The binder covered a helix and the loop following it on the tail terminator from Pseudomonadota, along with the edge of a second helix. This surface was rich in alanine and proline, with exposed backbone available for hydrogen bonds.

Target sequence: MASYAVIDAFTAMIGAAWPHTPIMGLNESGKAPSENSAFLTVTFPVAKEEQASVGAPGANIYREEGAAHVCLAIPIGLGINPPDSPWAQRIDALRAALRGKTFADGAGVTWEASPPFVNEQSDRGAYFEMSFAVPYRYDVAG

Starting antibody Fv, numbered sequentially along each chain: VH: EVKLEESGGGLVQPGGSLKLSCAASGFKYDYGILSWVRQTPDKRLELVAATNDIIGETYYPDSVKGRFTISRDRAKNTLYLQMSSLKSEDTAMYYCTRNSPSQRNTMAYWGQGTLVTVSA VL: DIVMTQSQKFMSTSVGDRVTVTCKASQNIWNFVAWYQQKPGQSPKGLIYSASNRFSGVPDRFIGSGSGTDFTLTISNVQSGDLAEYFCQQSYNWAGTFGAGTKLELK

This is the structural model for those sequences.
């Protein structure tokens, strides 16, 4: 879905920002962590590319736009902000670090402002989930 | 080429202070989970400080909490460890370490180490 | 706190042998274990991450396995250059707690 450059850049960025739990999706063999432990999931649900310049064959700018989706899953019954594991504070700090900033990284990816919400839903009743999206733009010549 | 290079180690008396530096170069991204790991004379390894430098959160084990401070100068690409109230049990080789993009809580990269000796 | 226990401090082996180093976690850490090699006079070097994946450039004779609380590093066809100290580390959280190490020596 997303280009490799975008995935690589976001993986490096989220890996630099989130040391508190395992991160599933992009860096795991597909095995789930234990049912009694918190984890972060990163996916890239949407991406599209459009030509952003004209008149330079072979050197026109193509713009990929999409979002990385970040979801923190917490075991039910542990609370969202216990003193030793302040999950709500941690996920909000992660979202705030990405919000409204454009990071110029080595891959040429720009990260946009994050939406100002956390989605609190659990499909199976085993986990309480908080999530957000990180919009991005990636320009490449070609 | 990726490089981490520590400096600032030396001999210091108990109760003294010392600031270690770690110069980083050759990384594709200028951010990471950065840490200091020490190896005591009995060869045991202990992480003594870590930071997720984008956010600036820090971790310290109880053995050094309140005495050690990790910091980063992003412009100089340099990681620091400010050590104070040093004790003889702080005598160790101090390594600067950094994660890899896919393995956040591992020490994928290690410097050569800088020796700190705390002795009366 | 997560404690990592390496019950054997020393192991004797011969070139060409197969040796297994063990590590036990004080709680379920799933597969979040790394292994490091330290040769005399050198810095530690990453061998294995996530219990069974080799870091880049690590020979395939280094085999990590385990999950939950019990983990192993197996070295098949031991070479003289494999005579080093081996440390496990929990990578479950950033406390990054290490085992005490197992030194591999020639008989």
């Amino acid at each position: 879905m997303a280009s490799y450059a975008v995935i690589d850049a976001f993986t490096a960025m989220i890996g630099a920002a989130w040391p508190h739990t395992p991160i599933m999706g992009l860096n795991e063999s597909g095995k789930a962590p234990s049912e009694n432990s918190a984890f972060l999931t990163v996916t890239f649900p949407v991406a599209k590319e459009e030509q952003a310049s004209v008149g330079a064959p072979g050197a026109n700018i193509y713009r990929e736009e999409g979002a990385a989706h970040v979801c923190l899953a917490i075991p039910i019954g542990l609370g969202i902000n216990p003193p030793d594991s302040p999950w709500a504070q941690r996920i909000d700090a992660l979202r705030a670090a990405l919000r409204g900033k454009t990071f110029a990284d080595g891959a040429g990816v720009t990260w946009e402002a994050s939406p100002p919400f956390v989605n609190e839903q659990s499909d199976r009743g085993a986990y309480f989930e908080m999530s957000f999206a990180v919009p991005y733009r990636y320009d490449v010549a070609g | 080429e990726v490089k981490l290079e520590e400096s600032g180690g030396g001999l210091v008396q108990p109760g003294g202070s010392l600031k270690l530096s770690c110069a980083a170069s050759g990384f594709k991204y200028d951010y990471g989970i950065l840490s200091w790991v020490r190896q005591t004379p009995d060869k045991r390894l202990e992480l003594v400080a870590a930071t997720n430098d984008i956010i600036g959160e820090t971790y310290y084990p109880d053995s050094v909490k309140g005495r050690f401070t990790i910091s980063r100068d992003r412009a100089k690409n340099t990681l620091y460890l400010q050590m104070s109230s040093l004790k003889s049990e702080d005598t160790a080789m101090y390594y600067c370490t950094r994660n890899s993009p896919s393995q956040r809580n591992t020490m994928a990269y290690w410097g050569q180490g800088t020796l700190v000796t705390v002795s009366a | 706190d997560i404690v990592m226990t390496q019950s054997q401090k020393f192991m004797s082996t011969s070139v060409g042998d197969r040796v297994t180093v063990t590590c036990k976690a004080s709680q379920n850490i799933w597969n979040f274990v790394a292994w490091y090699q330290q040769k005399p006079g050198q810095s530690p070097k990453g061998l294995i991450y996530s219990a069974s994946n080799r870091f880049s450039g690590v020979p395939d004779r280094f085999i990590g396995s385990g999950s939950g609380t019990d983990f192993t590093l197996t070295i098949s066809n031991v070479q003289s250059g494999d005579l080093a100290e081996y440390f496990c580390q929990q990578s479950y959280n950033w406390a990054g707690t290490f085992g005490a190490g197992t030194k591999l020596e020639l008989k």

All structures and binding outcomes here were computed predictions, not laboratory measurements. Each design was built from the best so far, called the baseline, and compared with it.

The first design made the heavy-chain changes N52M/I54P/N99K. N52 and N99 had hydrogen-bonded to the backbone of target A17 and G15, respectively, while I54 rested against target M13. By prediction, these changes probably left the binder holding far less tightly. No reliable pose emerged. Lost hydrogen bonds or a proline-constrained loop could have been responsible.

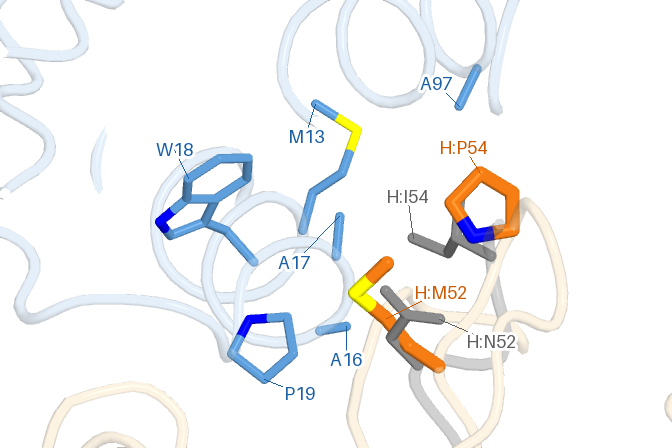
Heavy-chain N52M/I54P is overlaid on the earlier pose, with old side chains gray, new ones orange and target residues, including M13, A17 and P19, blue. In every panel, a dashed line is a polar contact in that particular model; the text counts only contacts that most of the models share.

Heavy-chain Y31V/I33W altered two residues over the main helix. Y31 had covered target A12, M13 and A16, and I33 had met target G15, A16 and P19. With both changes in place, the modelled binder appeared to fall far below the baseline. Its placement was uncertain, but valine may have left a gap while tryptophan crowded the helix.

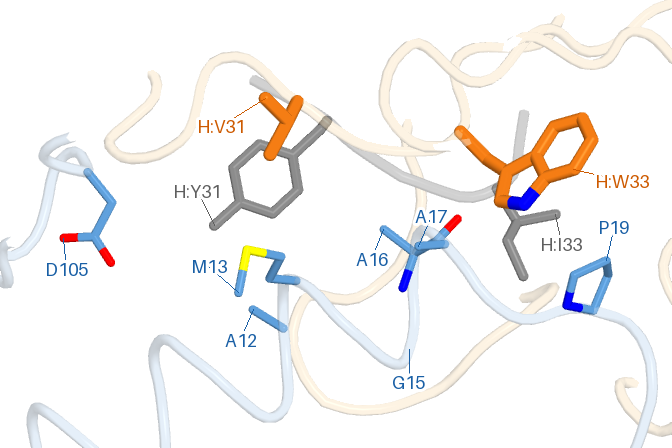
Heavy-chain Y31V/I33W is shown beside target A12, M13, A16 and P19.

The next design paired heavy-chain R104L with light-chain F32R. The original arginine had lain against target G15 and I23, and the phenylalanine against target P22 and E28. Compared with the baseline, the variant ranked far lower for predicted binding. It could not be positioned with confidence. Aromatic rings pack well against proline, so losing one beside target P22 was a possible cost.

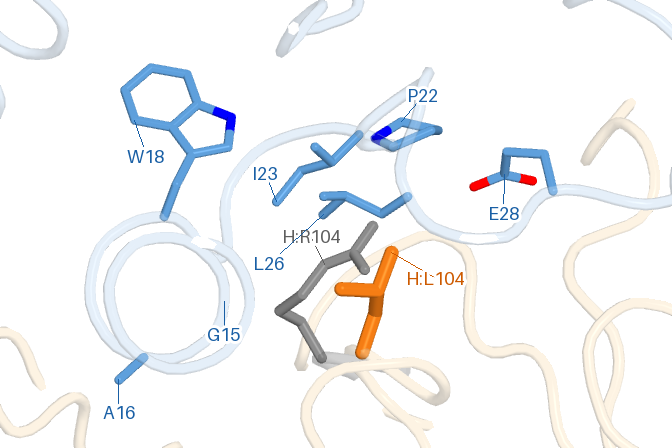
Heavy-chain R104L is shown near target G15, W18 and I23.

Heavy-chain P101R was combined with light-chain F32W/N93R. P101 had touched target A12, F32 had met target P22 and E28, and N93 had grazed target P19 and H20. The model predicted severely impaired binding. It gave no dependable pose, although three larger side chains may have been hard to accommodate.

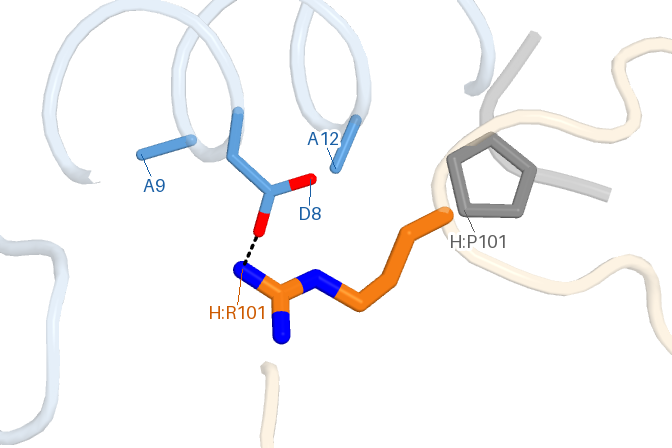
Heavy-chain P101R is shown with target D8, A9 and A12.

In heavy-chain K28G/N105S, the original lysine had formed a salt bridge with target D8, and the asparagine had packed against target P19 and hydrogen-bonded to its backbone. The pair probably left binding much weaker, according to the model. The new contacts could not be established. Serine, being shorter than asparagine, may have failed to reach the target backbone.

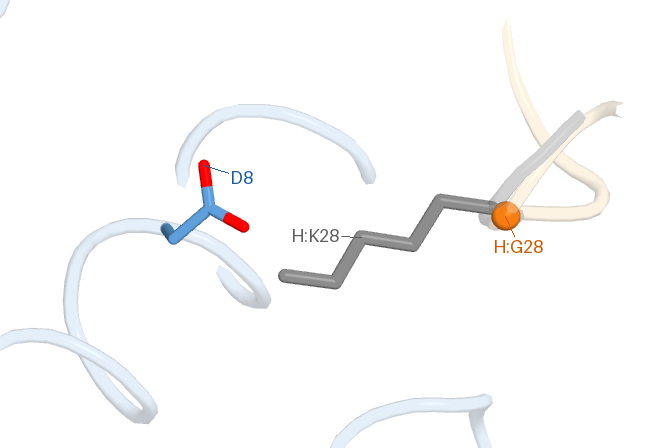
Heavy-chain K28G is overlaid on the earlier pose beside target D8.

Heavy-chain Y29L/N52T came with light-chain W94T. Y29 had lain along the helix and hydrogen-bonded to target D8, N52 had bonded to the backbone of target A17, and W94 had covered target P19 and H20. With these changes, the binder was predicted to trail the baseline by a wide margin. No trustworthy pose resulted, and the loss of two broad aromatic surfaces was one plausible cause.

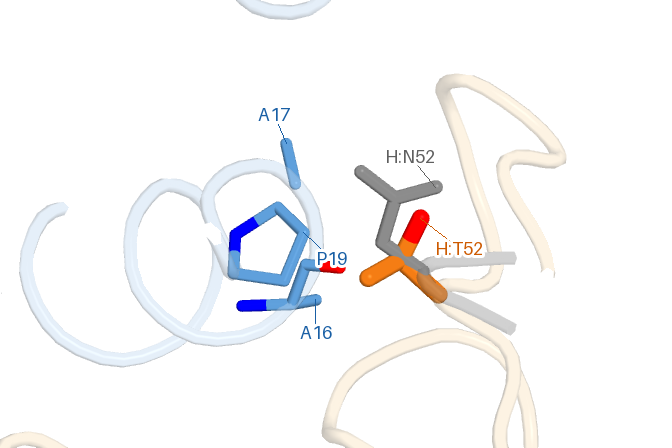
Heavy-chain N52T is shown beside target A16, A17 and P19.

Heavy-chain K28M/S102E replaced the lysine paired with target D8 and a serine that brushed target T11. Against the baseline, this variant ranked lower for computed binding. Neither new residue held a steady contact, and heavy-chain Y29 lost its hydrogen bond to target D8, although the light chain gained contacts. Removing a positive charge and adding a negative one may have suited this acidic spot poorly.

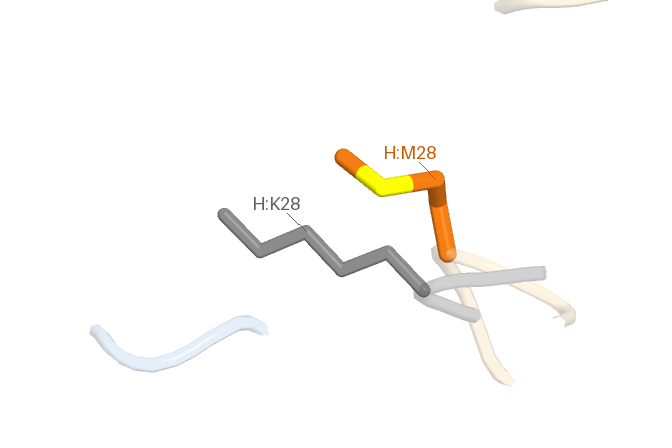
Heavy-chain K28M is shown with the old binder overlaid on the new pose and no target residue near enough to draw.

Heavy-chain Y31F/I33V/D53S changed three neighbors of target A16. Y31 also reached target A12 and M13, I33 reached target G15 and P19, and D53 made only glancing contact. The prediction was sharply impaired binding. Without a reliable pose, contacts could not explain the result, though each change had removed only a little of its side chain.

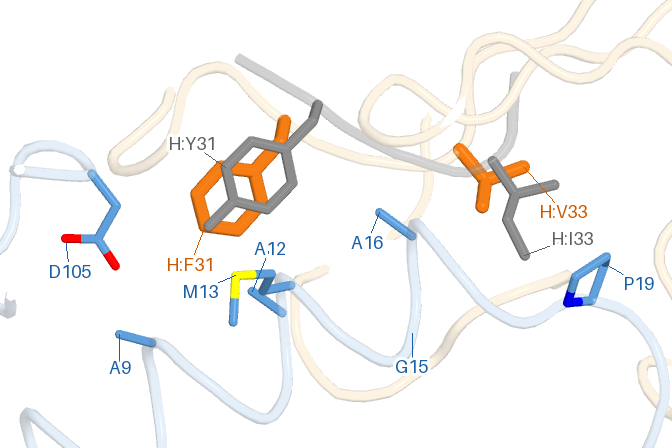
Heavy-chain Y31F/I33V is shown with target A12, M13, A16 and P19.

Heavy-chain D30N/T106V was joined with light-chain Y92F. Neither heavy-chain residue had touched the target consistently, whereas Y92 lay against target P22. Together, the changes probably tightened binding in the model, and this design became the baseline. F92 kept the proline contact, suggesting that the ring sufficed without its hydroxyl, while N30 and V106 still had no steady partner. The contacts did not explain the gain, and no single change could be credited.

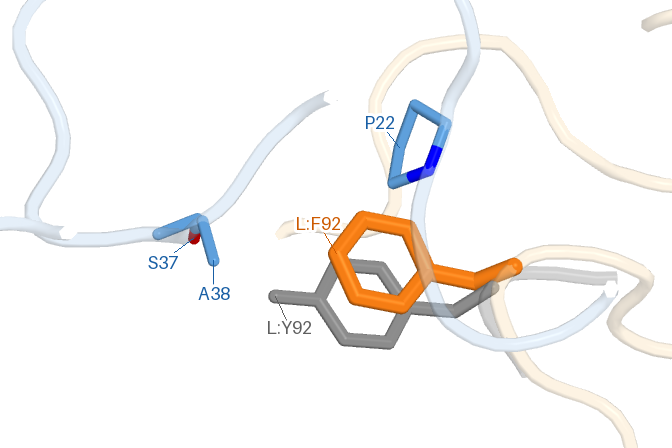
Light-chain Y92F is shown beside target P22, S37 and A38.

The following design combined heavy-chain N105G with light-chain F92D. N105 had hydrogen-bonded to the backbone of target P19, and F92 had rested on target P22. With both replaced, the modelled binder appeared far weaker than the baseline. Its pose was unresolved. Glycine offered no side-chain hydrogen bond, and aspartate put a charge where a nonpolar ring had been, so either could have contributed.

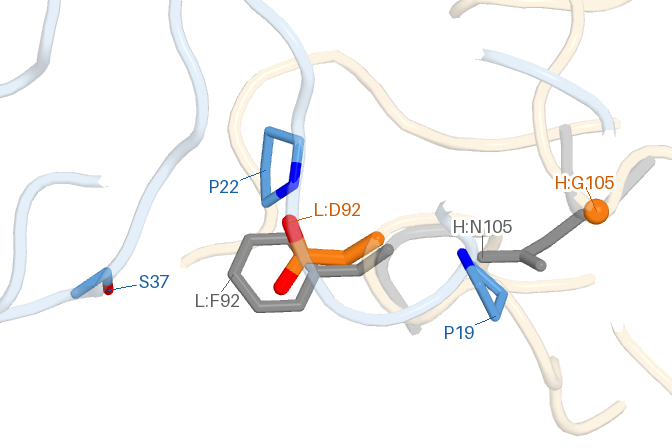
Heavy-chain N105G and light-chain F92D are overlaid on the earlier pose near target P19, P22 and S37.

Heavy-chain S102R was paired with light-chain W30M. The serine had skimmed target T11 and E28, and the tryptophan had packed against target P22, P33 and F39. Benchmarked against the baseline, the variant ranked higher for predicted binding, and both changes were carried forward.

R102 formed a salt bridge with target D8, packed against target A12 and hydrogen-bonded to the backbone of both. M30 settled against target P22, M24 and P33. Heavy-chain N30, N99 and Q103 gained hydrogen bonds to the target backbone, while heavy-chain K28 gave up its salt bridge. Arginine's length and charge may have anchored its loop to the helix, although the flexible methionine could also have helped.

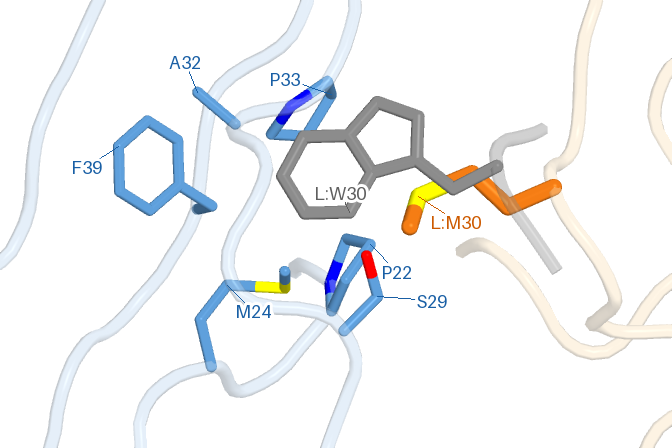
Light-chain W30M is shown among target P22, M24, P33 and F39.

Heavy-chain G32A/I54V came with light-chain G96S. G32 had grazed target A16 and A17, I54 had packed against target M13 and F103, and G96 had no steady contact. The model indicated impaired binding. V54 met target A16 and A17 instead, and heavy-chain N30 and N99 lost their bonds to the target backbone. Valine may have been too short for the original hydrophobic patch, or replacing the glycines may have strained the loops.

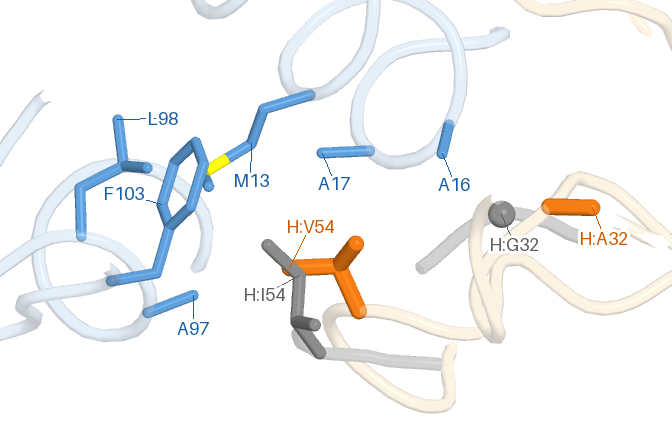
Heavy-chain G32A/I54V is shown with target M13, A16, A17 and F103.

Heavy-chain Y31D/R104N followed. Y31 had spanned target A12, M13, A16 and F103 and hydrogen-bonded to target D105. R104 had lain against target G15, W18 and I23 and bonded to the backbone of target G15, P19 and T21. The pair probably loosened binding, by the model's estimate. Neither replacement kept a steady contact, and the pose shifted. Short polar side chains likely could not span the same surfaces.

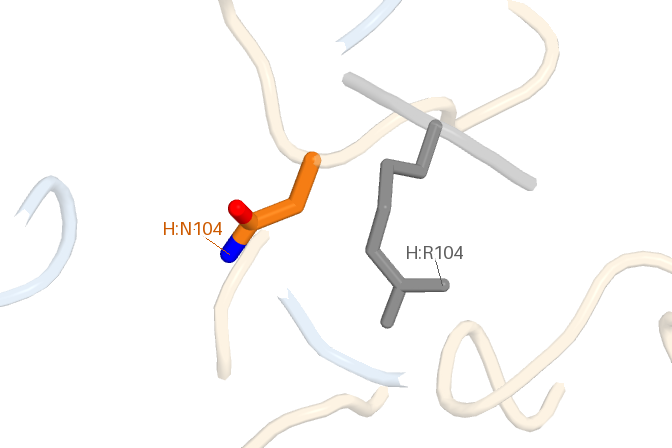
Heavy-chain R104N is shown with the old binder superposed on the new pose and no target residue within drawing range.

Heavy-chain Y31F/N52T replaced the tyrosine bonded to target D105 and the asparagine bonded to the backbone of target A17. With these in place, the binder was predicted to underperform the baseline. F31 kept most of the ring's packing, and T52 touched target A17 and P19, but both hydrogen bonds disappeared, as did those from heavy-chain N30 and N99. Packing alone apparently did not compensate.

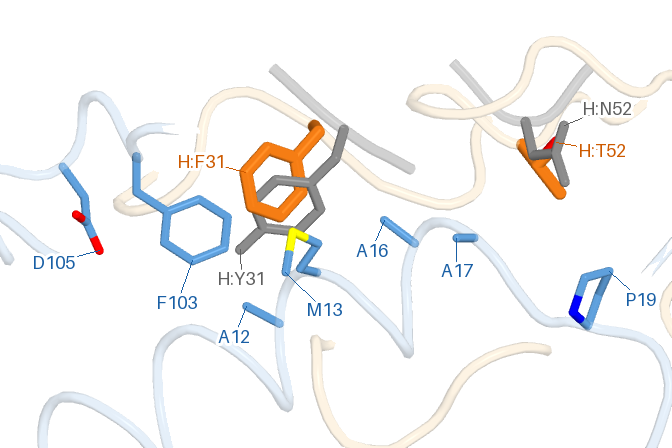
Heavy-chain Y31F/N52T is shown near target M13, A17, P19 and D105.

In heavy-chain Y31D/N52A/I54V, the original Y31 and I54 had shared target M13 and F103, while N52 bonded to the backbone of target A17. Set against the baseline, the variant ranked far lower for predicted binding. D31 and V54 only brushed the target, A52 rested on target P19, and heavy-chain I55 lost target L94 and A97. Shrinking three neighboring side chains probably weakened the hold on both helices.

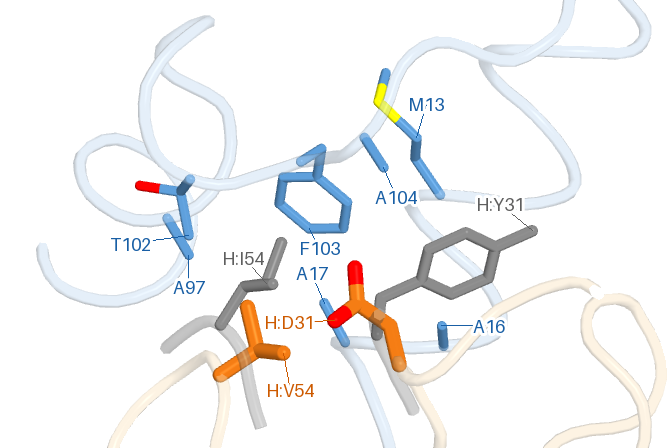
Heavy-chain Y31D/I54V is shown with target M13, A16, A97 and F103.

The best design overall carried heavy-chain D30N/S102R/T106V and light-chain W30M/Y92F. Its predicted binding was far better than that of the starting antibody, and its interface was modelled with moderate confidence.

Final sequences: VH: EVKLEESGGGLVQPGGSLKLSCAASGFKYNYGILSWVRQTPDKRLELVAATNDIIGETYYPDSVKGRFTISRDRAKNTLYLQMSSLKSEDTAMYYCTRNSPRQRNVMAYWGQGTLVTVSA VL: DIVMTQSQKFMSTSVGDRVTVTCKASQNIMNFVAWYQQKPGQSPKGLIYSASNRFSGVPDRFIGSGSGTDFTLTISNVQSGDLAEYFCQQSFNWAGTFGAGTKLELK

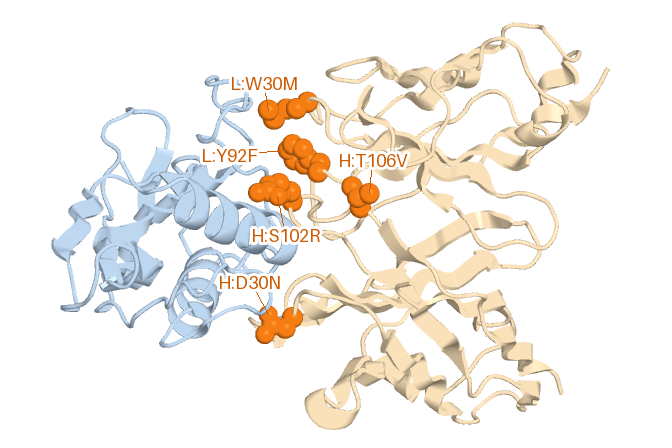
The final complex is shown with the target pale blue, the binder pale orange and side chains differing from the start as orange spheres.

Along the target's helices, the predictions favored a tyrosine at heavy-chain 31, supplying both ring and hydroxyl, isoleucines at heavy-chain 54 and 55, and a long positive side chain at heavy-chain 102 facing target D8. The exposed target backbone was best served by hydrogen-bonding asparagines at heavy-chain 52, 99 and 105 and arginine at heavy-chain 104. Around target P19 and P22, the favored design kept aromatic rings at light-chain 32, 92 and 94, with methionine at light-chain 30.

The predictions disfavored designs that shortened these side chains, added bulk at heavy-chain 33 or 101, or put acidic residues at heavy-chain 31 or 102 or light-chain 92. Because the changes always came in groups, each preference for a single position remained an inference.